Substitutions in a minibinder against a Serratia plymuthica virulence factor

The surface this binder covers on the Serratia plymuthica virulence factor is almost entirely helical, with a patch of aromatic and aliphatic side chains bordered by charged and polar ones. The binder is a 74-residue miniprotein with three helices. Every structure and binding outcome here is a computational estimate, and none has been measured.

Target sequence: MQLDYELKKDKRKILYEKGEELIYLYIKWAKYVSMFQTQNIQLLKGDLTESVALKVRSETSENIDHDRVLALIHAYFPEIKVQFDVADKYRSEAVMAYFAFKAGSKSKSDTLDAIHENADLFDREVKVFNEKLSEILKVNN

Starting binder: MTPKEEAKEALEELEELEDKIYKPGFLENISPESRESIKKQIKKLRKKMEKLRKLGLIDKVYIEYLDFLAKRVA

Predicted starting complex, target first:
């Protein structure tokens, strides 16, 4: 039926467009996270000051739309939510290690190890997210 | 005051709060009344930062840090 065909075609077009937007925003978010953790390593080593780190983070975060990423996942790609949450957990663990260091609850060495470990896991999960989203878009194309 | 100026002010409030909480001996010697005052201050700042986060002016990491500080003060 012509109307049914046109509705399915329009749905595929919308999903492809939203998927491209999601990939773009997610990659920007992932790069921002990676930079954030690198700066925490630099702060720990004394290679960066807090004021410089804050300035760079503020300028970079203006281009990050975390709420839009979540909205696209919930509305169009709920099946990818698990991969996003796993990546976000690794980001959070690295950040929490730095908080514990500032509080005096974690040594510099243990904090660096925790940040490096979780940053590596984050990078791996970003690849998993991108591969799975690409597969979803390929199947529905 | 502009939302960007409010964000700067909120980060300054966080820094002042952080400096107080981490002052040697502060948490060990604080009265129950002063502890509750700090908890209220954290809650008020958290609400301000959540509004600013929704405007894209504060990274969620600072809200996570306020939650971390709240647990430490508890």
């Amino acid at each position: 039926m012509q109307l049914d065909y046109e509705l399915k075609k329009d749905k595929r077009k919308i999903l492809y467009e939203k998927g491209e937007e999601l990939i773009y925003l997610y990659i920007k978010w992932a790069k921002y996270v990676s930079m954030f953790q690198t700066q925490n390593i630099q702060l720990l080593k004394g290679d960066l000051t807090e004021s410089v780190a804050l300035k760079v983070r503020s300028e970079t975060s203006e281009n990050i739309d975390h709420d839009r990423v979540l909205a696209l996942i919930h509305a169009y790609f709920p099946e990818i939510k698990v991969q996003f949450d796993v990546a976000d957990k690794y980001r959070s663990e690295a950040v929490m290690a730095y908080f514990a260091f500032k509080a005096g609850s974690k040594s510099k060495s243990d904090t660096l190890d925790a940040i490096h470990e979780n940053a590596d896991l984050f990078d791996r999960e970003v690849k998993v997210f991108n591969e799975k989203l690409s597969e979803i878009l390929k199947v529905n194309n | 005051m502009t939302p960007k100026e409010e964000a700067k002010e909120a980060l300054e409030e966080l820094e002042e709060l952080e400096d107080k909480i981490y002052k040697p001996g502060f948490l060990e010697n604080i009265s129950p009344e002063s502890r509750e005052s700090i908890k209220k201050q954290i809650k008020k700042l958290r609400k301000k930062m959540e509004k600013l986060r929704k405007l894209g002016l504060i990274d969620k990491v600072y809200i996570e840090y306020l939650d971390f500080l709240a647990k430490r003060v508890a």

Each design is compared with the template, meaning the best design so far, and substitutions always refer to the binder. At the start, the binder's third helix lies across target Phe36, Val95, Phe99 and Ala103. Its first helix reaches target Leu54, Glu62 and Lys102, while its second helix and the following loop meet target Asp67 and Tyr32.

The design p.Tyr62Glu/p.Glu64Trp/p.Tyr65Lys/p.Phe68Arg is far less likely to bind, by the model. All four positions are on the third helix, where Glu64 pairs with target Arg91, Tyr65 and Phe68 cover target Phe99, and Tyr62 grazes target Leu54 and Arg57. The variant has no reliable pose. Putting charges against a hydrophobic patch while removing a salt bridge is plausibly costly, though no single substitution can be blamed.

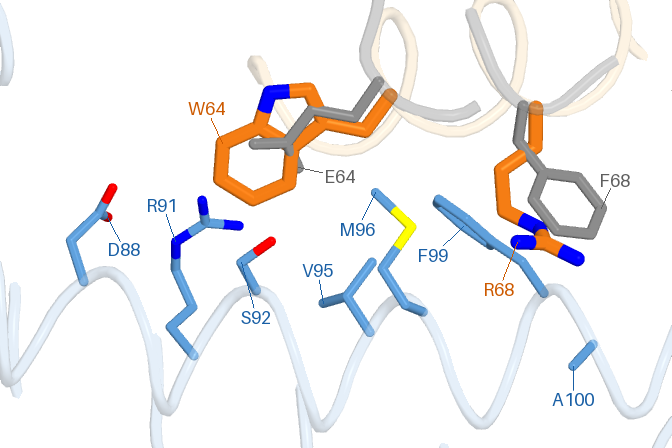
Binder p.Phe68Arg/p.Glu64Trp is laid onto the earlier pose near target Arg91, Met96 and Phe99, with old side chains gray, new ones orange and target residues blue. Throughout, dashed lines are the polar contacts of just the one model drawn; the text counts only contacts that most of the models share.

With p.Arg53Gly alone, the model finds binding much less likely. Arg53, on the second helix, forms a salt bridge with target Asp67, whereas glycine makes no lasting contact. The lost charge pair is the obvious suspect, and glycine's flexibility may also weaken the helix.

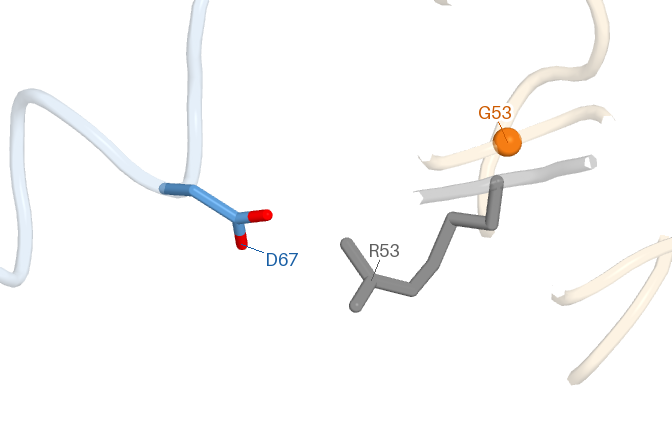
Binder p.Arg53Gly is shown with target Asp67.

The pair p.Gly56Thr/p.Val61Ala is more likely to bind, by the model, and becomes the template. In the loop, Gly56 has no steady partner, but Thr56 makes backbone hydrogen bonds with target Ser61 and Glu62 and packs against the latter. On the third helix, Val61 touches target Phe36, Val95 and Phe99, while Ala61 keeps only Phe36. Binder Tyr62 now also packs against target Phe36 and hydrogen bonds to target Arg57. The smaller residue may let the helix settle differently, or the loop may supply the gain.

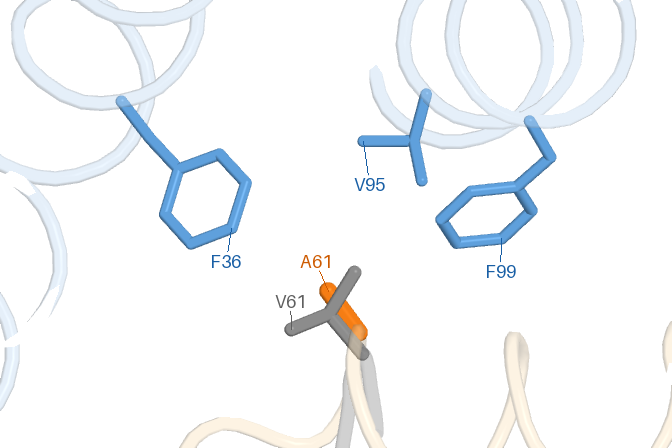
Binder p.Val61Ala is shown with target Phe36, Val95 and Phe99.

For p.Tyr22Trp/p.Thr56Ile/p.Glu64Asp/p.Phe68Trp, the modelled chance of binding falls sharply. In the template, Tyr22 on the first helix rests on target Lys102 and Ala103, Thr56 holds the loop against the target, Glu64 reaches target Arg91, and Phe68 covers target Phe99 and Ala103. No dependable pose emerges. Two tryptophans may crowd the area around Ala103, but the shortened acid and altered loop are also candidates.

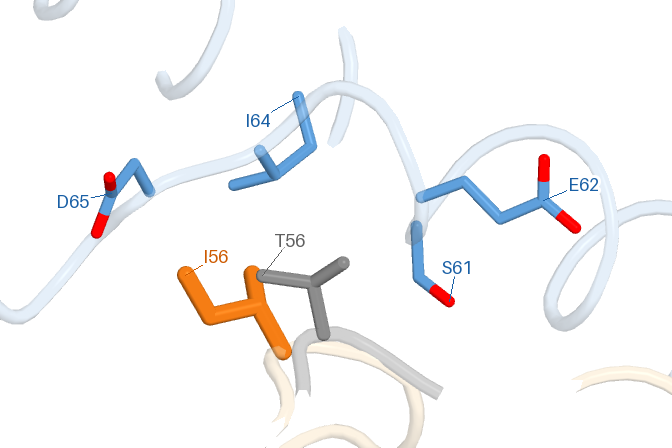
Binder p.Thr56Ile is shown with target Ser61, Glu62, Ile64 and Asp65.

The model rates p.Lys4Tyr/p.Glu18Gln/p.Glu64Ser/p.Tyr65Val as much less likely to bind and cannot place it with confidence. The substitutions remove the charges that pair binder Lys4 with target Glu62, binder Glu18 with target Lys102, and binder Glu64 with target Arg91. Valine also offers target Phe99 less surface than Tyr65 does. These losses probably add up.

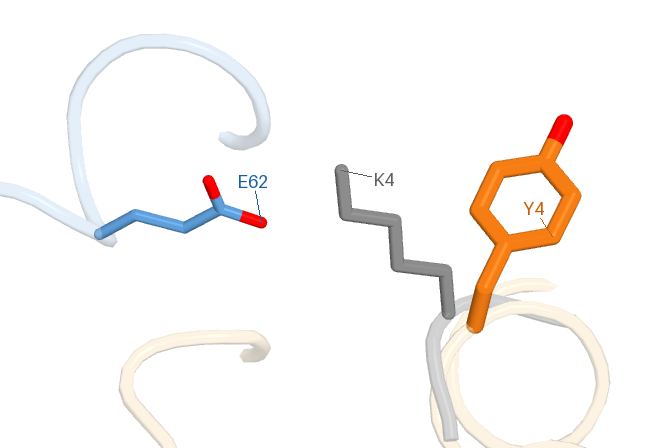
Binder p.Lys4Tyr is laid onto the earlier pose beside target Glu62.

With p.Lys4Tyr/p.Tyr62Glu, binding is far less likely in the model, and the pose is uncertain. Lys4, near the start of the first helix, gives up the charge that pairs with target Glu62. Binder Tyr62 gives up a ring that packs on target Phe36 and Leu54, along with its hydrogen bond to target Arg57. Glutamate could in principle pair with that arginine, but it is a poor match for the hydrophobic neighbours. Either substitution could be responsible.

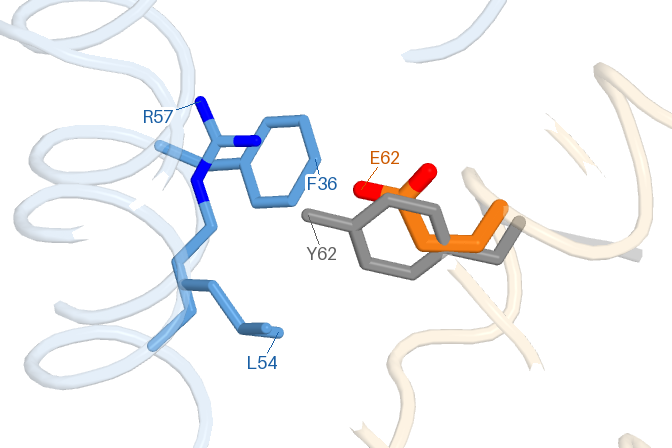
Binder p.Tyr62Glu is shown with target Phe36, Leu54 and Arg57.

The substitution p.Asp19Glu leaves the modelled likelihood of binding about the same, so the template stays. Neither acid at this first-helix position makes steady contact with the target, which fits an extra methylene having little effect.

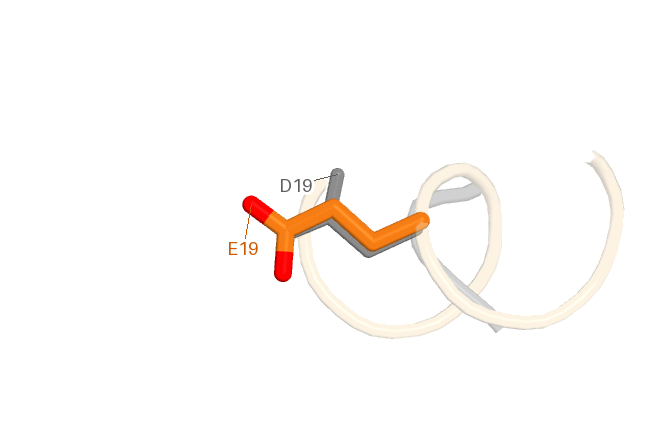
Binder p.Asp19Glu is shown with no target residue close enough to draw.

A design carrying only p.Lys60Asn is much less likely to bind, by the model. Lys60, early in the third helix, packs against and hydrogen bonds to target His66 and forms a salt bridge with target Asp88, although it sits near the like charge of target Arg91. Asparagine merely brushes Arg91. It appears to surrender those interactions with nothing to offset them, and it is also a weaker helix former.

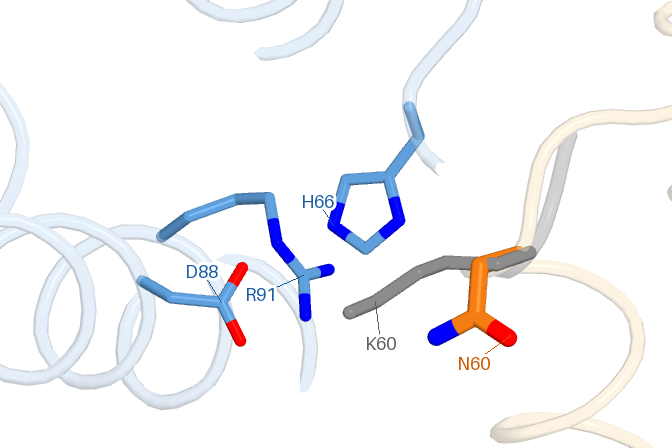
Binder p.Lys60Asn is shown with target His66, Asp88 and Arg91.

Under p.Ala61Val/p.Phe68Met, the predicted chance of binding drops steeply, with no trustworthy pose. Valine returns where Ala61 packs on target Phe36, and a flexible chain replaces the ring lying on target Phe99 and Ala103. The starting binder accommodates valine, so its presence alone need not destroy the pose. Losing the ring may matter, but the two effects cannot be separated.

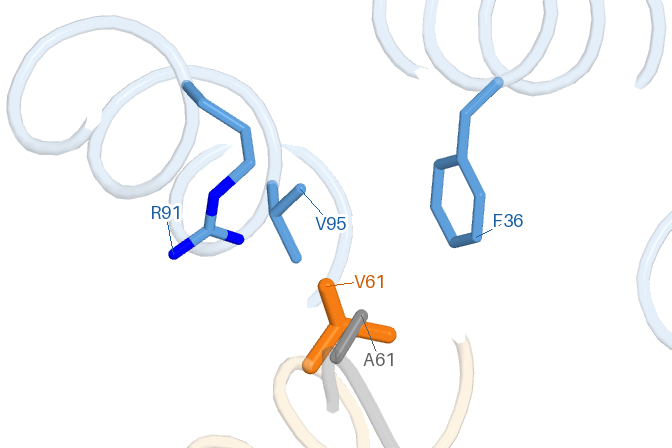
Binder p.Ala61Val is shown with target Phe36, Arg91 and Val95.

The combination p.Leu11Asn/p.Glu15Gln/p.Lys60Ile/p.Arg72Phe is more likely to bind, by the model, and is carried forward. On the first helix, Asn11 keeps leucine's packing on target Leu54, and Gln15 lightly touches target Glu50 and Leu54 where glutamate has no steady contact. Ile60 only grazes target His66 and Arg91, while Phe72, near the binder's end, packs on target Ala103, which arginine scarcely reaches in the template. Binder Glu64 gains a hydrogen bond to target Ser92, and binder Phe68 adds packing on target Ala100.

Removing like charges near target Glu50 and Arg91 may help, though asparagine at position 60 also removes that charge and fares badly. Lysine's contacts are evidently dispensable in this combination, either because isoleucine suits the site better than asparagine or because the other substitutions compensate.

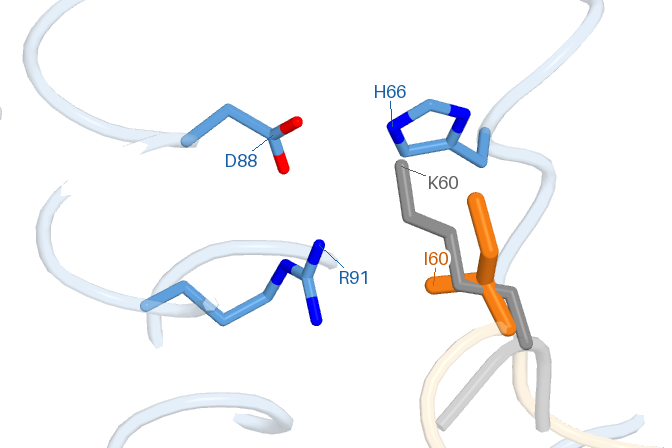
Binder p.Lys60Ile is shown with target His66, Asp88 and Arg91.

On this template, p.Glu64Asp makes binding far less likely according to the model. Glutamate pairs with target Arg91, hydrogen bonds to target Ser92 and packs on target Phe99. Aspartate keeps only the salt bridge, and new packing of binder Ala61 on target Val95 and binder Phe68 on target Met96 does not make up the difference. Reach seems to matter as well as charge, and aspartate is also less favorable in a helix.

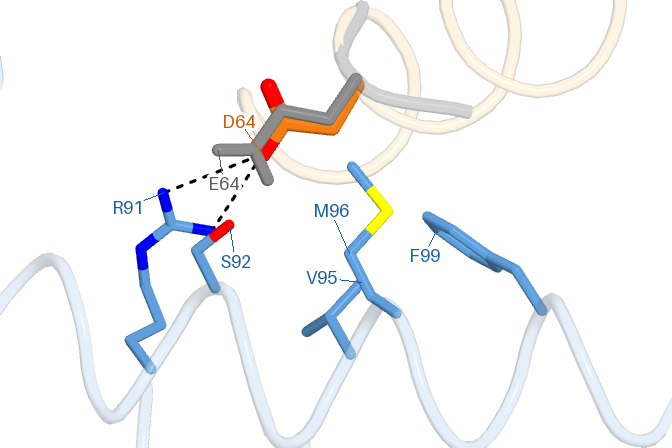
Binder p.Glu64Asp is shown with target Arg91, Ser92 and Phe99.

With p.Tyr65Trp, the binder is more likely to bind, by the model, giving a new template. Tyrosine packs on target Phe99 alone, while tryptophan spans target Glu50, Tyr98 and Phe99. Elsewhere, binder Gln15 packs on target Glu50, binder Glu18 packs on target Lys102, and the backbone of binder Leu57 hydrogen bonds to target Ser58, although binder Phe72 loses its packing on target Ala103. This single substitution earns the credit, probably because the larger ring covers more of the aromatic patch.

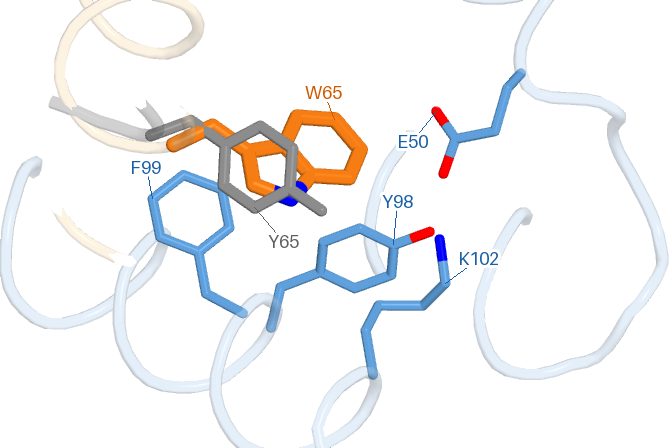
Binder p.Tyr65Trp is shown with target Glu50, Tyr98, Phe99 and Lys102.

The design p.Asn11Arg/p.Gln15Glu/p.Tyr22Asn/p.Ala61Phe comes out far less likely to bind in the model, and its placement is unresolved. In the template, Asn11 hydrogen bonds to the backbone of target Glu50, Gln15 packs on that residue, Tyr22 covers target Lys102 and Ala103, and Ala61 fits against target Phe36 and Val95. Plausible costs include an acid facing an acid, a lost ring at position 22 and crowding at position 61.

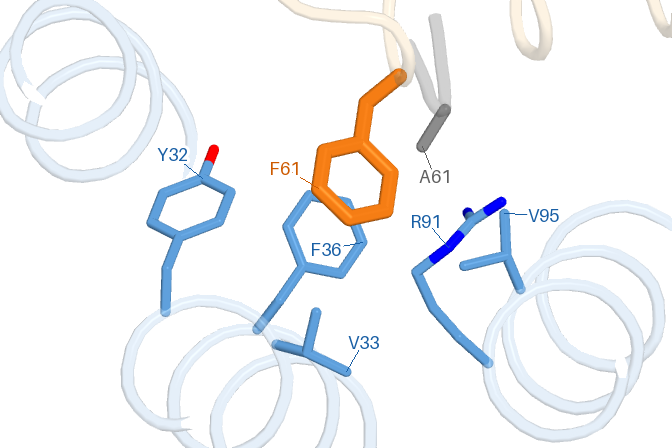
Binder p.Ala61Phe is shown with target Tyr32, Phe36 and Val95.

By the model, p.Leu57His makes binding much less likely. Leu57, in the loop, packs on target Glu62 and makes a backbone hydrogen bond to target Ser58. Histidine instead bonds to the backbone of target Ile64. Binder Phe72 regains target Ala103, but binder Gln15, Thr56 and Tyr62 lose contacts with target Glu50, Ser61 and Phe36, respectively. The new hydrogen bond seems to come at the price of a shift across the interface.

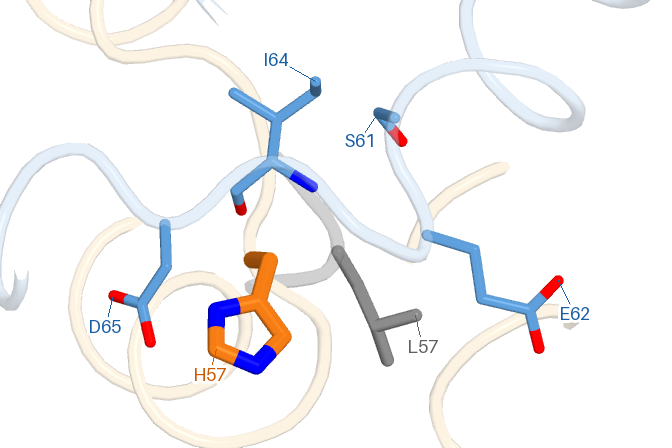
Binder p.Leu57His is shown near target Ser61, Glu62 and Ile64, with the old binder laid onto the new pose.

For p.Gln15Glu/p.Leu57Tyr/p.Glu64Ile/p.Phe68Leu, the model gives a far lower likelihood of binding and no convincing pose. Position 15 turns acidic beside target Glu50, and the loop leucine becomes bulkier. Isoleucine cannot reproduce the polar bonds of Glu64 to target Arg91 and Ser92, and leucine replaces the ring covering target Phe99, Ala100 and Ala103. Any of these could contribute.

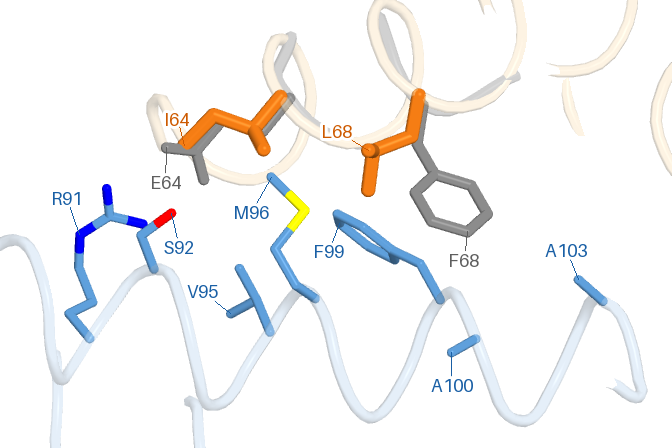
Binder p.Glu64Ile/p.Phe68Leu is laid onto the earlier pose near target Arg91, Ser92, Phe99 and Ala103.

The substitution p.Asp59His leaves the binder much less likely to bind, by the model. Asp59, in the loop before the third helix, hydrogen bonds to target Tyr32 and packs against it and target Phe36. With histidine there is no reliable pose. A compact carboxylate is a good acceptor for a tyrosine hydroxyl, and the larger ring probably cannot keep that geometry.

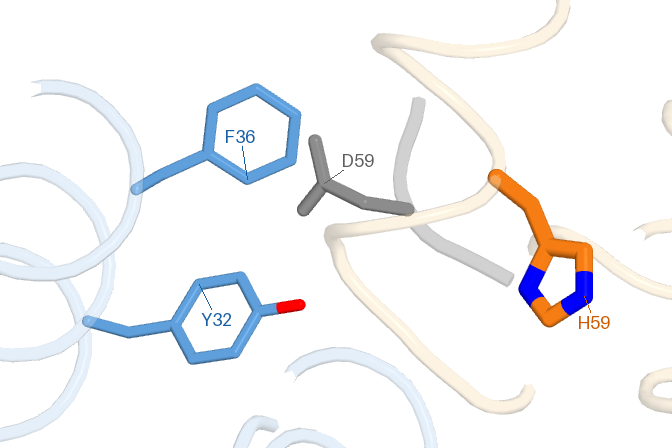
Binder p.Asp59His is shown with target Tyr32 and Phe36.

Applied to the Trp65 template, p.Glu64Asp is far less likely to bind, by the model. Aspartate keeps the salt bridge to target Arg91 and packing on target Met96, and adds target Phe99, but the hydrogen bond to target Ser92 again disappears. Binder Thr56 gains contacts with target Glu62 and Asp65, while binder Leu57 loses target Ser58 and binder Trp65 loses target Glu50 and Tyr98. The shorter acid may hold its charge pair only by shifting the binder.

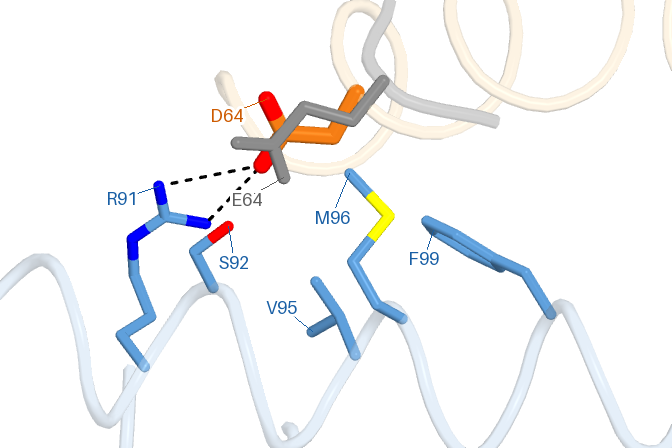
Binder p.Glu64Asp is shown with target Arg91, Ser92, Met96 and Phe99.

The best design overall is p.Leu11Asn/p.Glu15Gln/p.Gly56Thr/p.Lys60Ile/p.Val61Ala/p.Tyr65Trp/p.Arg72Phe. By the model it is far more likely to bind than the starting binder, and its interface is confidently predicted.

Final binder: MTPKEEAKEANEELQELEDKIYKPGFLENISPESRESIKKQIKKLRKKMEKLRKLTLIDIAYIEWLDFLAKFVA

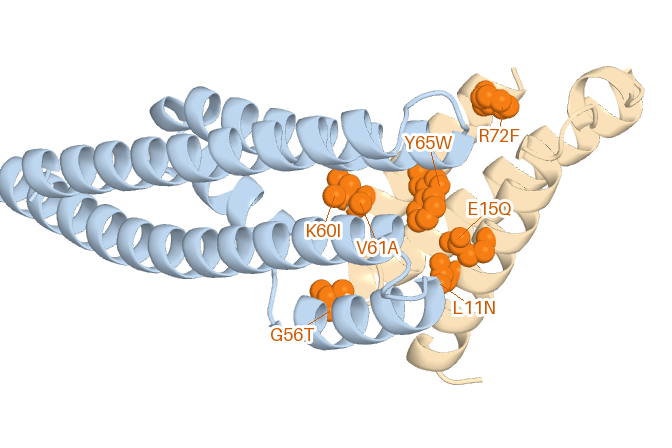
The final complex is shown with the target pale blue, the binder pale orange and the side chains that differ from the start as orange spheres.

For this target, the predictions favor an aromatic face on the binder's third helix: tryptophan at 65 across target Tyr98 and Phe99, phenylalanine at 68 over target Phe99 to Ala103, and tyrosine at 62 against target Phe36 and Arg57, with a small alanine at 61. Single substitutions give the firmest support to binder Trp65, to Glu64 reaching target Arg91 and Ser92, to Arg53 pairing with target Asp67, and to loop residues Leu57 and Asp59. The case for binder Ala61, Tyr62 and Phe68 rests on combined substitutions, as does that for Thr56 in the loop, neutral amides at 11 and 15 near target Glu50, Tyr22 on target Lys102 and Ala103, and the salt bridges from Lys4 and Glu18.

The predictions disfavor shortening binder Glu64, histidine at 57 or 59, glycine at 53 and asparagine at 60. Less directly, they argue against charges on the aromatic face, an acid at 15 and bulk at 61.